Designing a nanobody against a viral helix-turn-helix DNA binding domain protein

The starting design is a 123-residue nanobody that sits against the strands of a viral helix-turn-helix DNA binding domain protein, mainly through its CDR2 loop and the nearby framework. All the complexes here are computer models, and the binding outcomes are predicted from them, not measured.

Target sequence: MSDHQRTLRTVAEANGWTRRVESPWSWWSESYVRETGGQSERIHLRWRQGRLTDVAAYNHIGVIVVPKRAKVREVRELLESARE

Starting nanobody: QLQLQESGPGLVKPSETLSLTCTVSGGSISDDDYYWGWIRQPPGKGLEWIGDILRPDFAPYNPSLENRVTISVDTSKNQFSLKLSSVTAADTAVYYCARGRIIEGRRPPPDVRGQGTLVTVSS

The predicted pose of the binder on its target:
Amino acid sequence: MSDHQRTLRTVAEANGWTRRVESPWSWWSESYVRETGGQSERIHLRWRQGRLTDVAAYNHIGVIVVPKRAKVREVRELLESARE
Amino acid sequence: QLQLQESGPGLVKPSETLSLTCTVSGGSISDDDYYWGWIRQPPGKGLEWIGDILRPDFAPYNPSLENRVTISVDTSKNQFSLKLSSVTAADTAVYYCARGRIIEGRRPPPDVRGQGTLVTVSS
Repeated sequence: MSDHQRTLRTVAEANGWTRRVESPWSWWSESYVRETGGQSERIHLRWRQGRLTDVAAYNHIGVIVVPKRAKVREVRELLESARE
Repeated sequence: QLQLQESGPGLVKPSETLSLTCTVSGGSISDDDYYWGWIRQPPGKGLEWIGDILRPDFAPYNPSLENRVTISVDTSKNQFSLKLSSVTAADTAVYYCARGRIIEGRRPPPDVRGQGTLVTVSS
């Protein structure tokens, strides 16, 4: 697990996110989930060899953010954003 | 120019798996500027997002359906597919495949959508 991955987990916990493994055999893939009044916010991440390669933020309505290049700083900002 | 066409059975029995394929013509499913997905519209109701796929192993799904949904891609056939398991009458809907542009902002709308295919869940 990379330093960036460990850092994002710490930030997520501090901001009310719960980490979920997407699949037992998809060790490179993880989601963060935050619940507000019955609505689920999700951030799905994919890692390859310690590098963040894919990000999607979404809810029940659809995908909200899919950056063309995944950046750890942008994920941190999403995790630190206030609930609406 | 770009066209999306849904295909698959129009009738599915309860508890079985709904399986649909979207064939892409006039463009490439491997184009990094887009994501590909499925939406549905139950009779008399609004559109419901099912999920998208960006890479073969990276597909966000609607949290209310995620335990029953798999979206996959076959780049050699320029196709992507939907499997929805354990269907009930509530899954009766017109199913559309769609392409969305990767843009920043909330709820980016699909810019291309198929004609739709009705799938009825019935004994």

Numbering runs sequentially along each chain, not by an antibody scheme. In CDR2, binder F58 lies across target H44, R46, D54, V55 and A56, while binder R55 and D57 form salt bridges with target D54 and R46, respectively. Binder W49, D52, L54, P60 and I102 cover a largely hydrophobic stretch that includes target Y58, V63 and V66. Further salt bridges join binder D33 to target K68 and binder E66 to target R42. Every swap is made in the binder, and each mutant is built on the running best, initially this design.

What does F58->H/R107->M do to predicted affinity? It lowers it sharply. Binder F58 has a broad footprint on the target strands and R107, in CDR3, grazes target V63 and I64, but the mutant cannot be placed reliably. A smaller, more polar histidine may cover the strands poorly, though the two swaps cannot be separated.

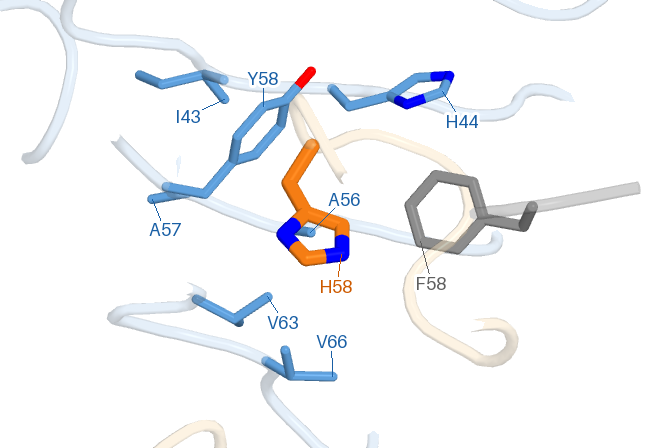
F58->H near target H44, A56 and Y58, with the old side chain gray, the new one orange and target residues blue. In every panel, a dashed line is a polar contact in that particular model; the text goes by what most predictions agree on, which may be fewer bonds.

Which is predicted to bind more tightly, D32->Y/D52->L/G105->V or the running best? The running best. There, binder D32 in CDR1 has no lasting contact, D52 rests against target V63, and binder G105 in CDR3 just reaches target I64. The mutant's position is uncertain, so crowding by leucine or valine is only a guess.

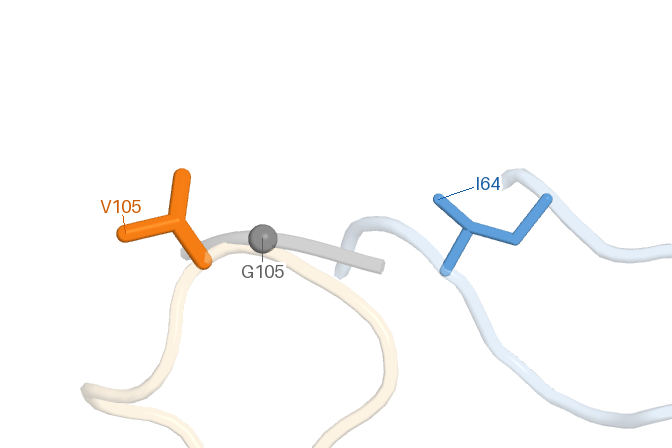
G105->V beside target I64.

Is binding impaired or enhanced by F58->I/A59->P/P108->R? Impaired, according to the prediction. The aromatic ring at binder 58 goes, proline restricts the CDR2 backbone beside target H44, and a charge arrives at CDR3 position 108, which has no regular partner. Any of these could contribute, and no dependable complex emerges to distinguish them.

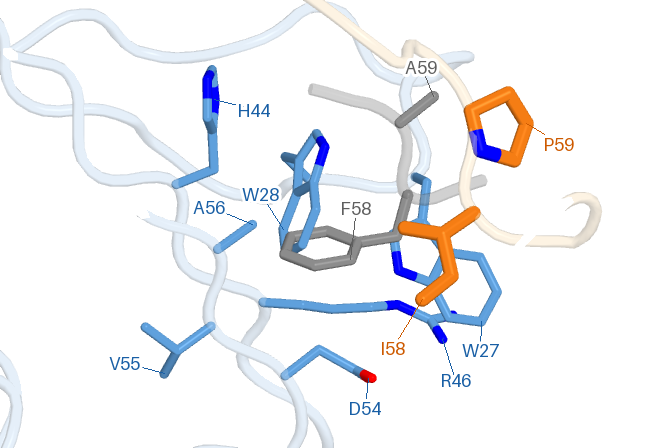
F58->I/A59->P with target H44, R46, D54, V55 and A56.

Is A59->G/R107->S harmful or helpful? Helpful, the models suggest, and this mutant becomes the running best. Where binder R107 only brushes target V63 and I64, S107 makes a backbone-to-backbone hydrogen bond with target I64 and also bonds to the backbone of V66. A small polar residue may let CDR3 draw closer to this strand. Binder G59 touches target H44 as lightly as alanine does. Elsewhere, binder Y35 replaces W49 and P60 against target V63, binder P60 gains target A56, and binder I102 reaches target K68.

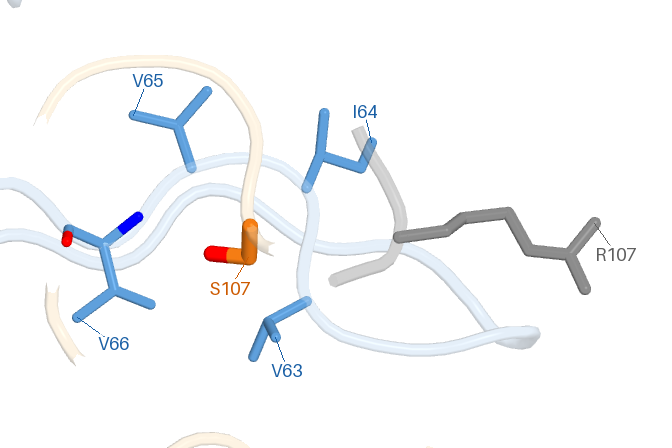
R107->S alongside target V63, I64, V65 and V66.

Would the nanobody bind better or worse after S107->R? Much worse, by prediction. With the serine that bonds to target I64 and V66 removed, the nanobody has no convincing placement. Since binder G59 stays, this points to serine as important to the preceding gain.

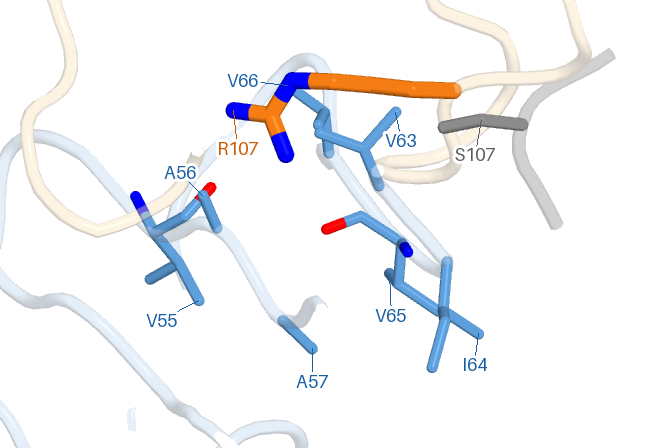
S107->R near target V63, I64, V65 and V66.

For predicted binding, is I103->G/G105->I/S107->R an upgrade or a downgrade? A downgrade. In CDR3, G103 gains a backbone hydrogen bond with target V66, and binder I105 skims target I64 and V65 just as glycine does. However, binder R107 trades serine's hydrogen bonds for glancing contact with target I61 and V63, and binder Y35 leaves target V63. The new bond seemingly fails to repay those losses.

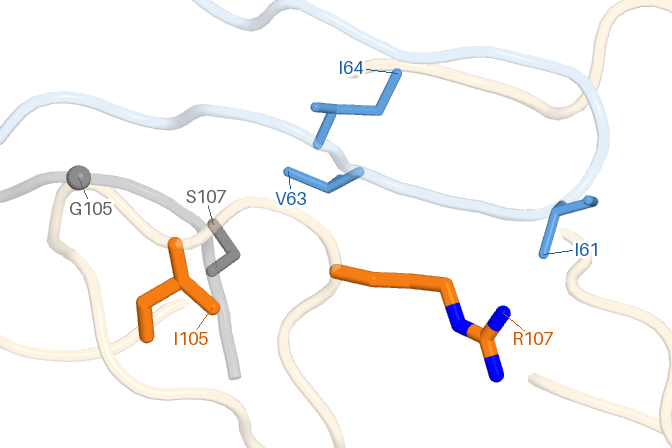
S107->R/G105->I with target I61, V63 and I64.

What does D57->S/R106->G/S107->N do to modelled affinity? It lowers it greatly. Serine cannot keep binder D57's salt bridge to target R46, glycine removes a CDR3 side chain near target I64, and asparagine is bulkier than the hydrogen-bonded binder S107. Without a trustworthy complex, the cost cannot be divided among them.

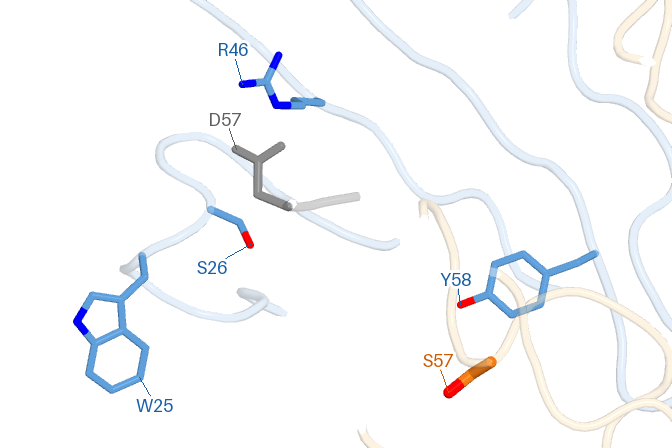
D57->S near target W25, S26 and R46.

Between R55->S/Y61->F and the running best, which is expected to bind more tightly? The running best, by a wide margin. Binder R55 pairs with target D54, whereas binder Y61, also in CDR2, hardly reaches target Y58. Losing the salt bridge seems a likelier cause than losing a hydroxyl, but the mutant's structure is too uncertain to confirm it.

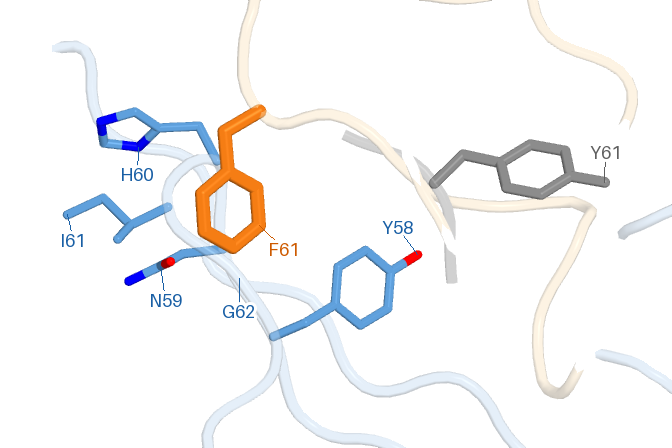
Y61->F near target Y58, N59 and H60.

Is binding impaired or enhanced by D52->H/Y61->F? It is predicted to be badly impaired. In the running best, binder D52 and Y61 make only faint contact with target V63 and Y58, respectively, and the mutant finds no clear seat. These contacts do not explain so large a drop.

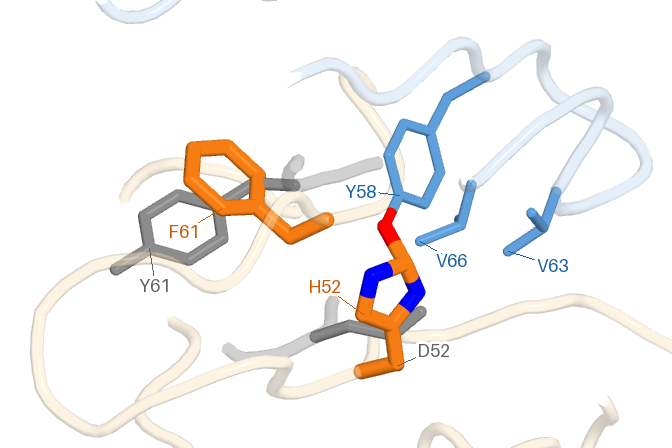
D52->H/Y61->F with target Y58, V63 and V66.

Is D57->G/G59->A/S107->R harmful or helpful? Harmful, judging by the models. Binder G57 loses the salt bridge to target R46, although binder P56 gains a backbone hydrogen bond to that arginine. Binder A59 drifts from target H44, and binder R107 keeps the bond to target I64 but not to V66. Binder W49 and P60 return to target V63 in place of binder Y35. The mutant amounts to the starting design without its D57 side chain, so the decline may reflect the undone gain, the missing charge, or both.

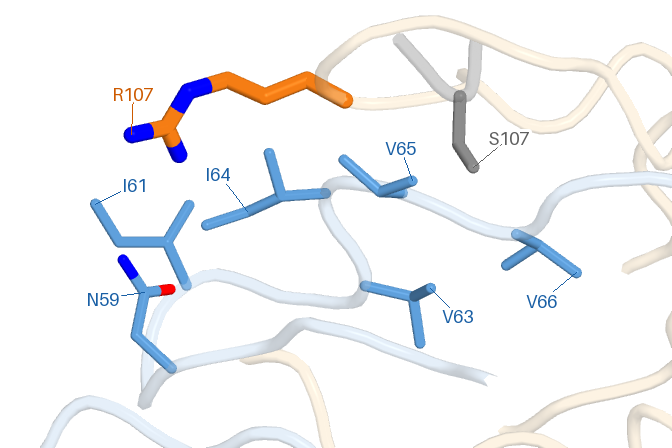
S107->R with target I61, V63, I64 and V66.

Would the nanobody bind better or worse after L54->F? Far worse, the prediction says. Binder L54 in CDR2 nestles against target V66, and with phenylalanine there the complex becomes unreliable. Both side chains are hydrophobic, so the trouble may be fitting a larger, rigid ring among the present neighbors.

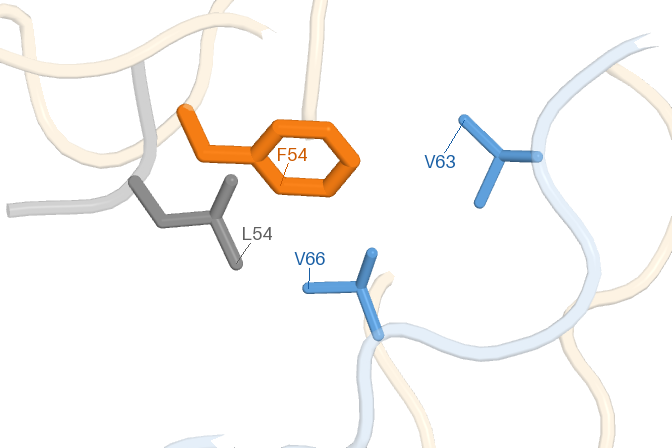
L54->F beside target V63 and V66.

Is S107->D an upgrade or a downgrade for computed binding? A large downgrade. Binder S107 bonds to the target backbone at I64 and V66, while the aspartate mutant has no well-defined fit. A negative charge plausibly sits poorly so close to backbone carbonyls and hydrophobic side chains.

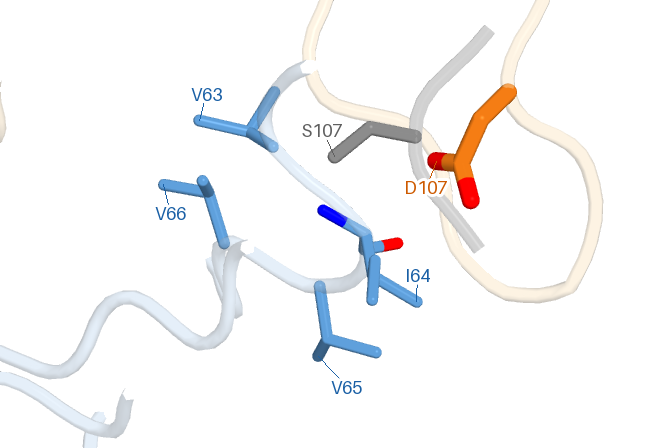
S107->D alongside target V63, I64, V65 and V66.

What does F58->Q/G59->Y do to expected affinity? It lowers it steeply. Polar glutamine replaces the ring that spans target H44 to R46 and D54 to A56, and bulky tyrosine replaces a glycine next to target H44. Lost packing and crowding are both plausible, with no credible complex to decide between them.

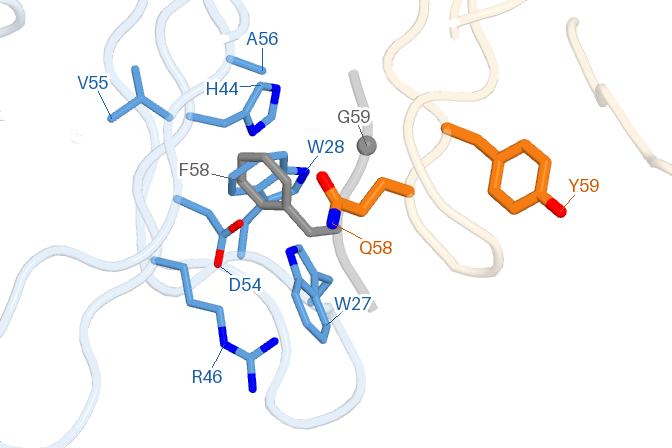
F58->Q/G59->Y with target H44, R46, D54, V55 and A56.

Which should bind more tightly in the models, D57->T or the running best? The running best, by far. Threonine is close to aspartate in size but cannot form its salt bridge with target R46, and the mutant cannot be positioned with confidence. This lone swap suggests that the charge matters, which fits the losses in mutants carrying serine or glycine here.

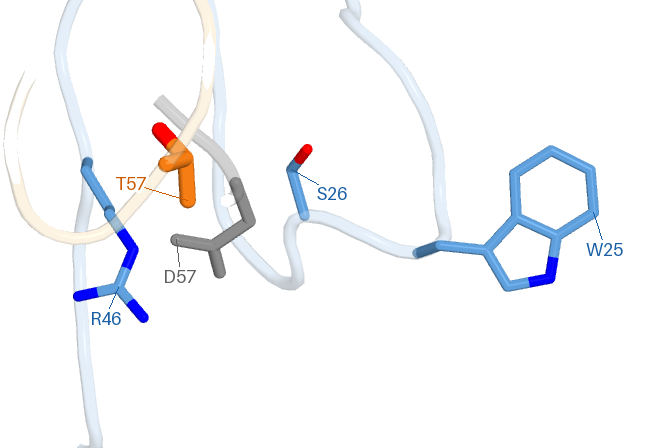
D57->T near target W25, S26 and R46.

Is binding impaired or enhanced by G59->H/E104->R? Severely impaired, by prediction. Binder E104 in CDR3 lies near the like-charged target E74, so reversing its charge looks attractive, yet the mutant settles nowhere convincing. Arginine might be repelled by target K68 and R69, or histidine at binder 59 might crowd target H44.

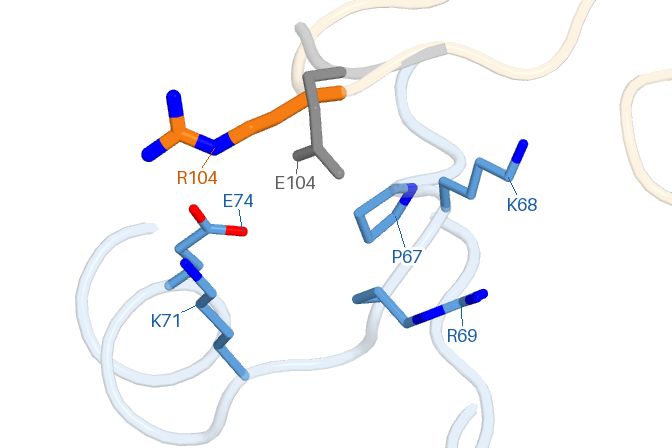
E104->R among target P67, K68, R69, K71 and E74.

Is L54->F/P60->V/S107->R harmful or helpful? Helpful, the prediction indicates, and all three swaps pass into the running best. Binder F54 keeps target V66 and adds V63. Binder V60, in CDR2, keeps target Y58 and exchanges A56 for H44. Binder R107 gives up serine's hydrogen bonds to lean on target V63, while binder G105 takes up a backbone bond with target V66. Binder W49 also gains target H60, binder Y35 leaves target V63, and binder E104 moves clear of target E74.

L54->F and S107->R each fare very poorly alone, so their effects depend on context. Replacing the rigid proline may let the interface adjust to them, but P60->V is not tested alone and cannot take sole credit.

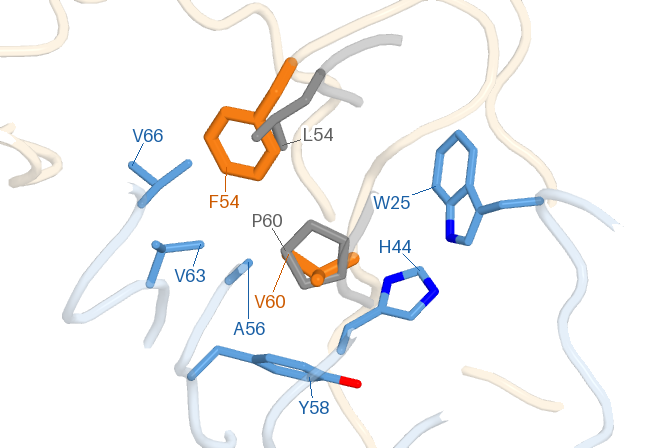
P60->V/L54->F with target H44, A56, Y58, V63 and V66.

Would the nanobody bind better or worse after F54->V/F58->Y/G105->W? Much worse, as modelled. The nanobody shifts on the target. Binder Y58 lies against target W27 and W28 instead of the strands, binder V54 retains only target V66, and binder W105 meets target V65, E74 and L78. Binder D57 loses its salt bridge, and binder I53 and G59 lose their hold on target W25. The new packing apparently cannot replace the CDR2 anchorage, though which swap drives the shift is unclear.

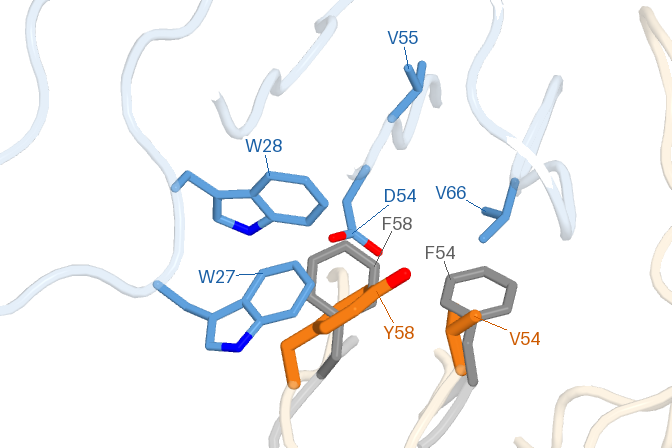
F58->Y/F54->V with target W27, W28, D54, V55 and V66.

For predicted binding, is D32->Y an upgrade or a downgrade? Neither; it is a sideways move and is not kept. Binder D32 scarcely meets target K68, and tyrosine finds no lasting partner. This hints that the earlier D32->Y/D52->L/G105->V loss comes from its other swaps, although the background differs.

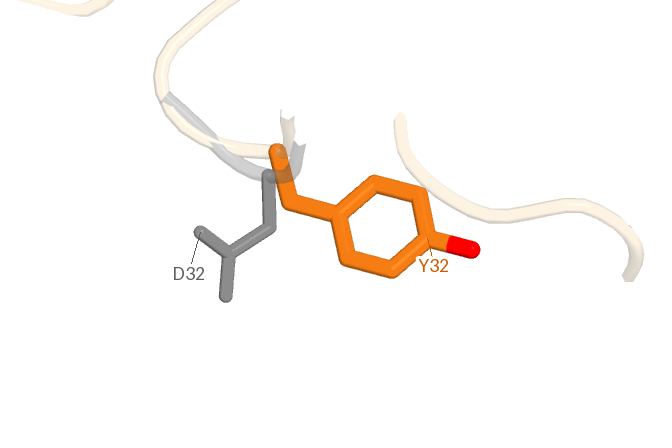
D32->Y, with no target residue close enough to be drawn.

What does P109->E do to predicted affinity? It raises it, and this mutant becomes the running best. Neither residue at this CDR3 position holds a contact with the target. Instead, binder P108 comes to rest on target V63 as binder R107 leaves it, and binder G105 loses its backbone bond to target V66. The benefit is probably indirect, perhaps because removing a proline lets the loop resettle.

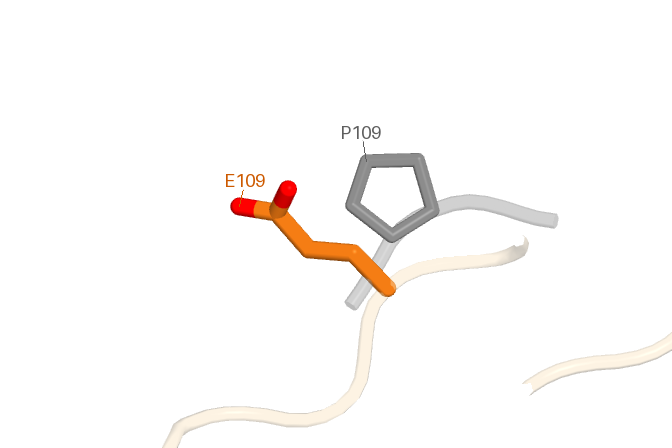
P109->E, with no target residue within drawing range.

The best design overall carries L54->F/A59->G/P60->V/P109->E, with binder position 107 back at its original arginine. It is predicted to bind far better than the starting design, and its interface is modelled with confidence.

Final nanobody: QLQLQESGPGLVKPSETLSLTCTVSGGSISDDDYYWGWIRQPPGKGLEWIGDIFRPDFGVYNPSLENRVTISVDTSKNQFSLKLSSVTAADTAVYYCARGRIIEGRRPEPDVRGQGTLVTVSS

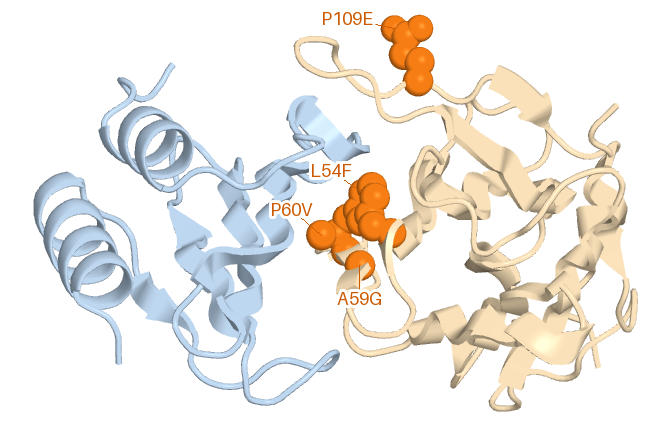
The whole final complex, with the target pale blue, the binder pale orange and side chains that differ from the start as orange spheres.

What does this target want from a binder? The predictions favor an interface centered on CDR2, with phenylalanine at binder 58 spread over the target strands around H44 and A56. They favor aspartate at binder 57 facing target R46 and, less certainly, arginine at binder 55 facing target D54. Glycine suits binder 59, whose backbone ends up bonded to target W25 and H44. Around this core, binder W49, N62 and P63 cover the target near Y58 and H60, binder D33 pairs with target K68, and binder E66 pairs with target R20 and R42, though none of those binder positions is varied.

At target V63 and V66, the predictions favor hydrophobic cover from binder F54 and P108, in a design that also has valine at 60 and glutamate at 109. Binder 107 depends on its company: serine is favored alongside L54 and P60, while arginine works alongside F54 and V60. The models argue against removing the charge at binder 57, putting aspartate at 107, or introducing F54 on its own. Mutants that replace binder F58 or D52, or put a bulky residue at 59 or 105, also fare poorly, although those swaps always come with others.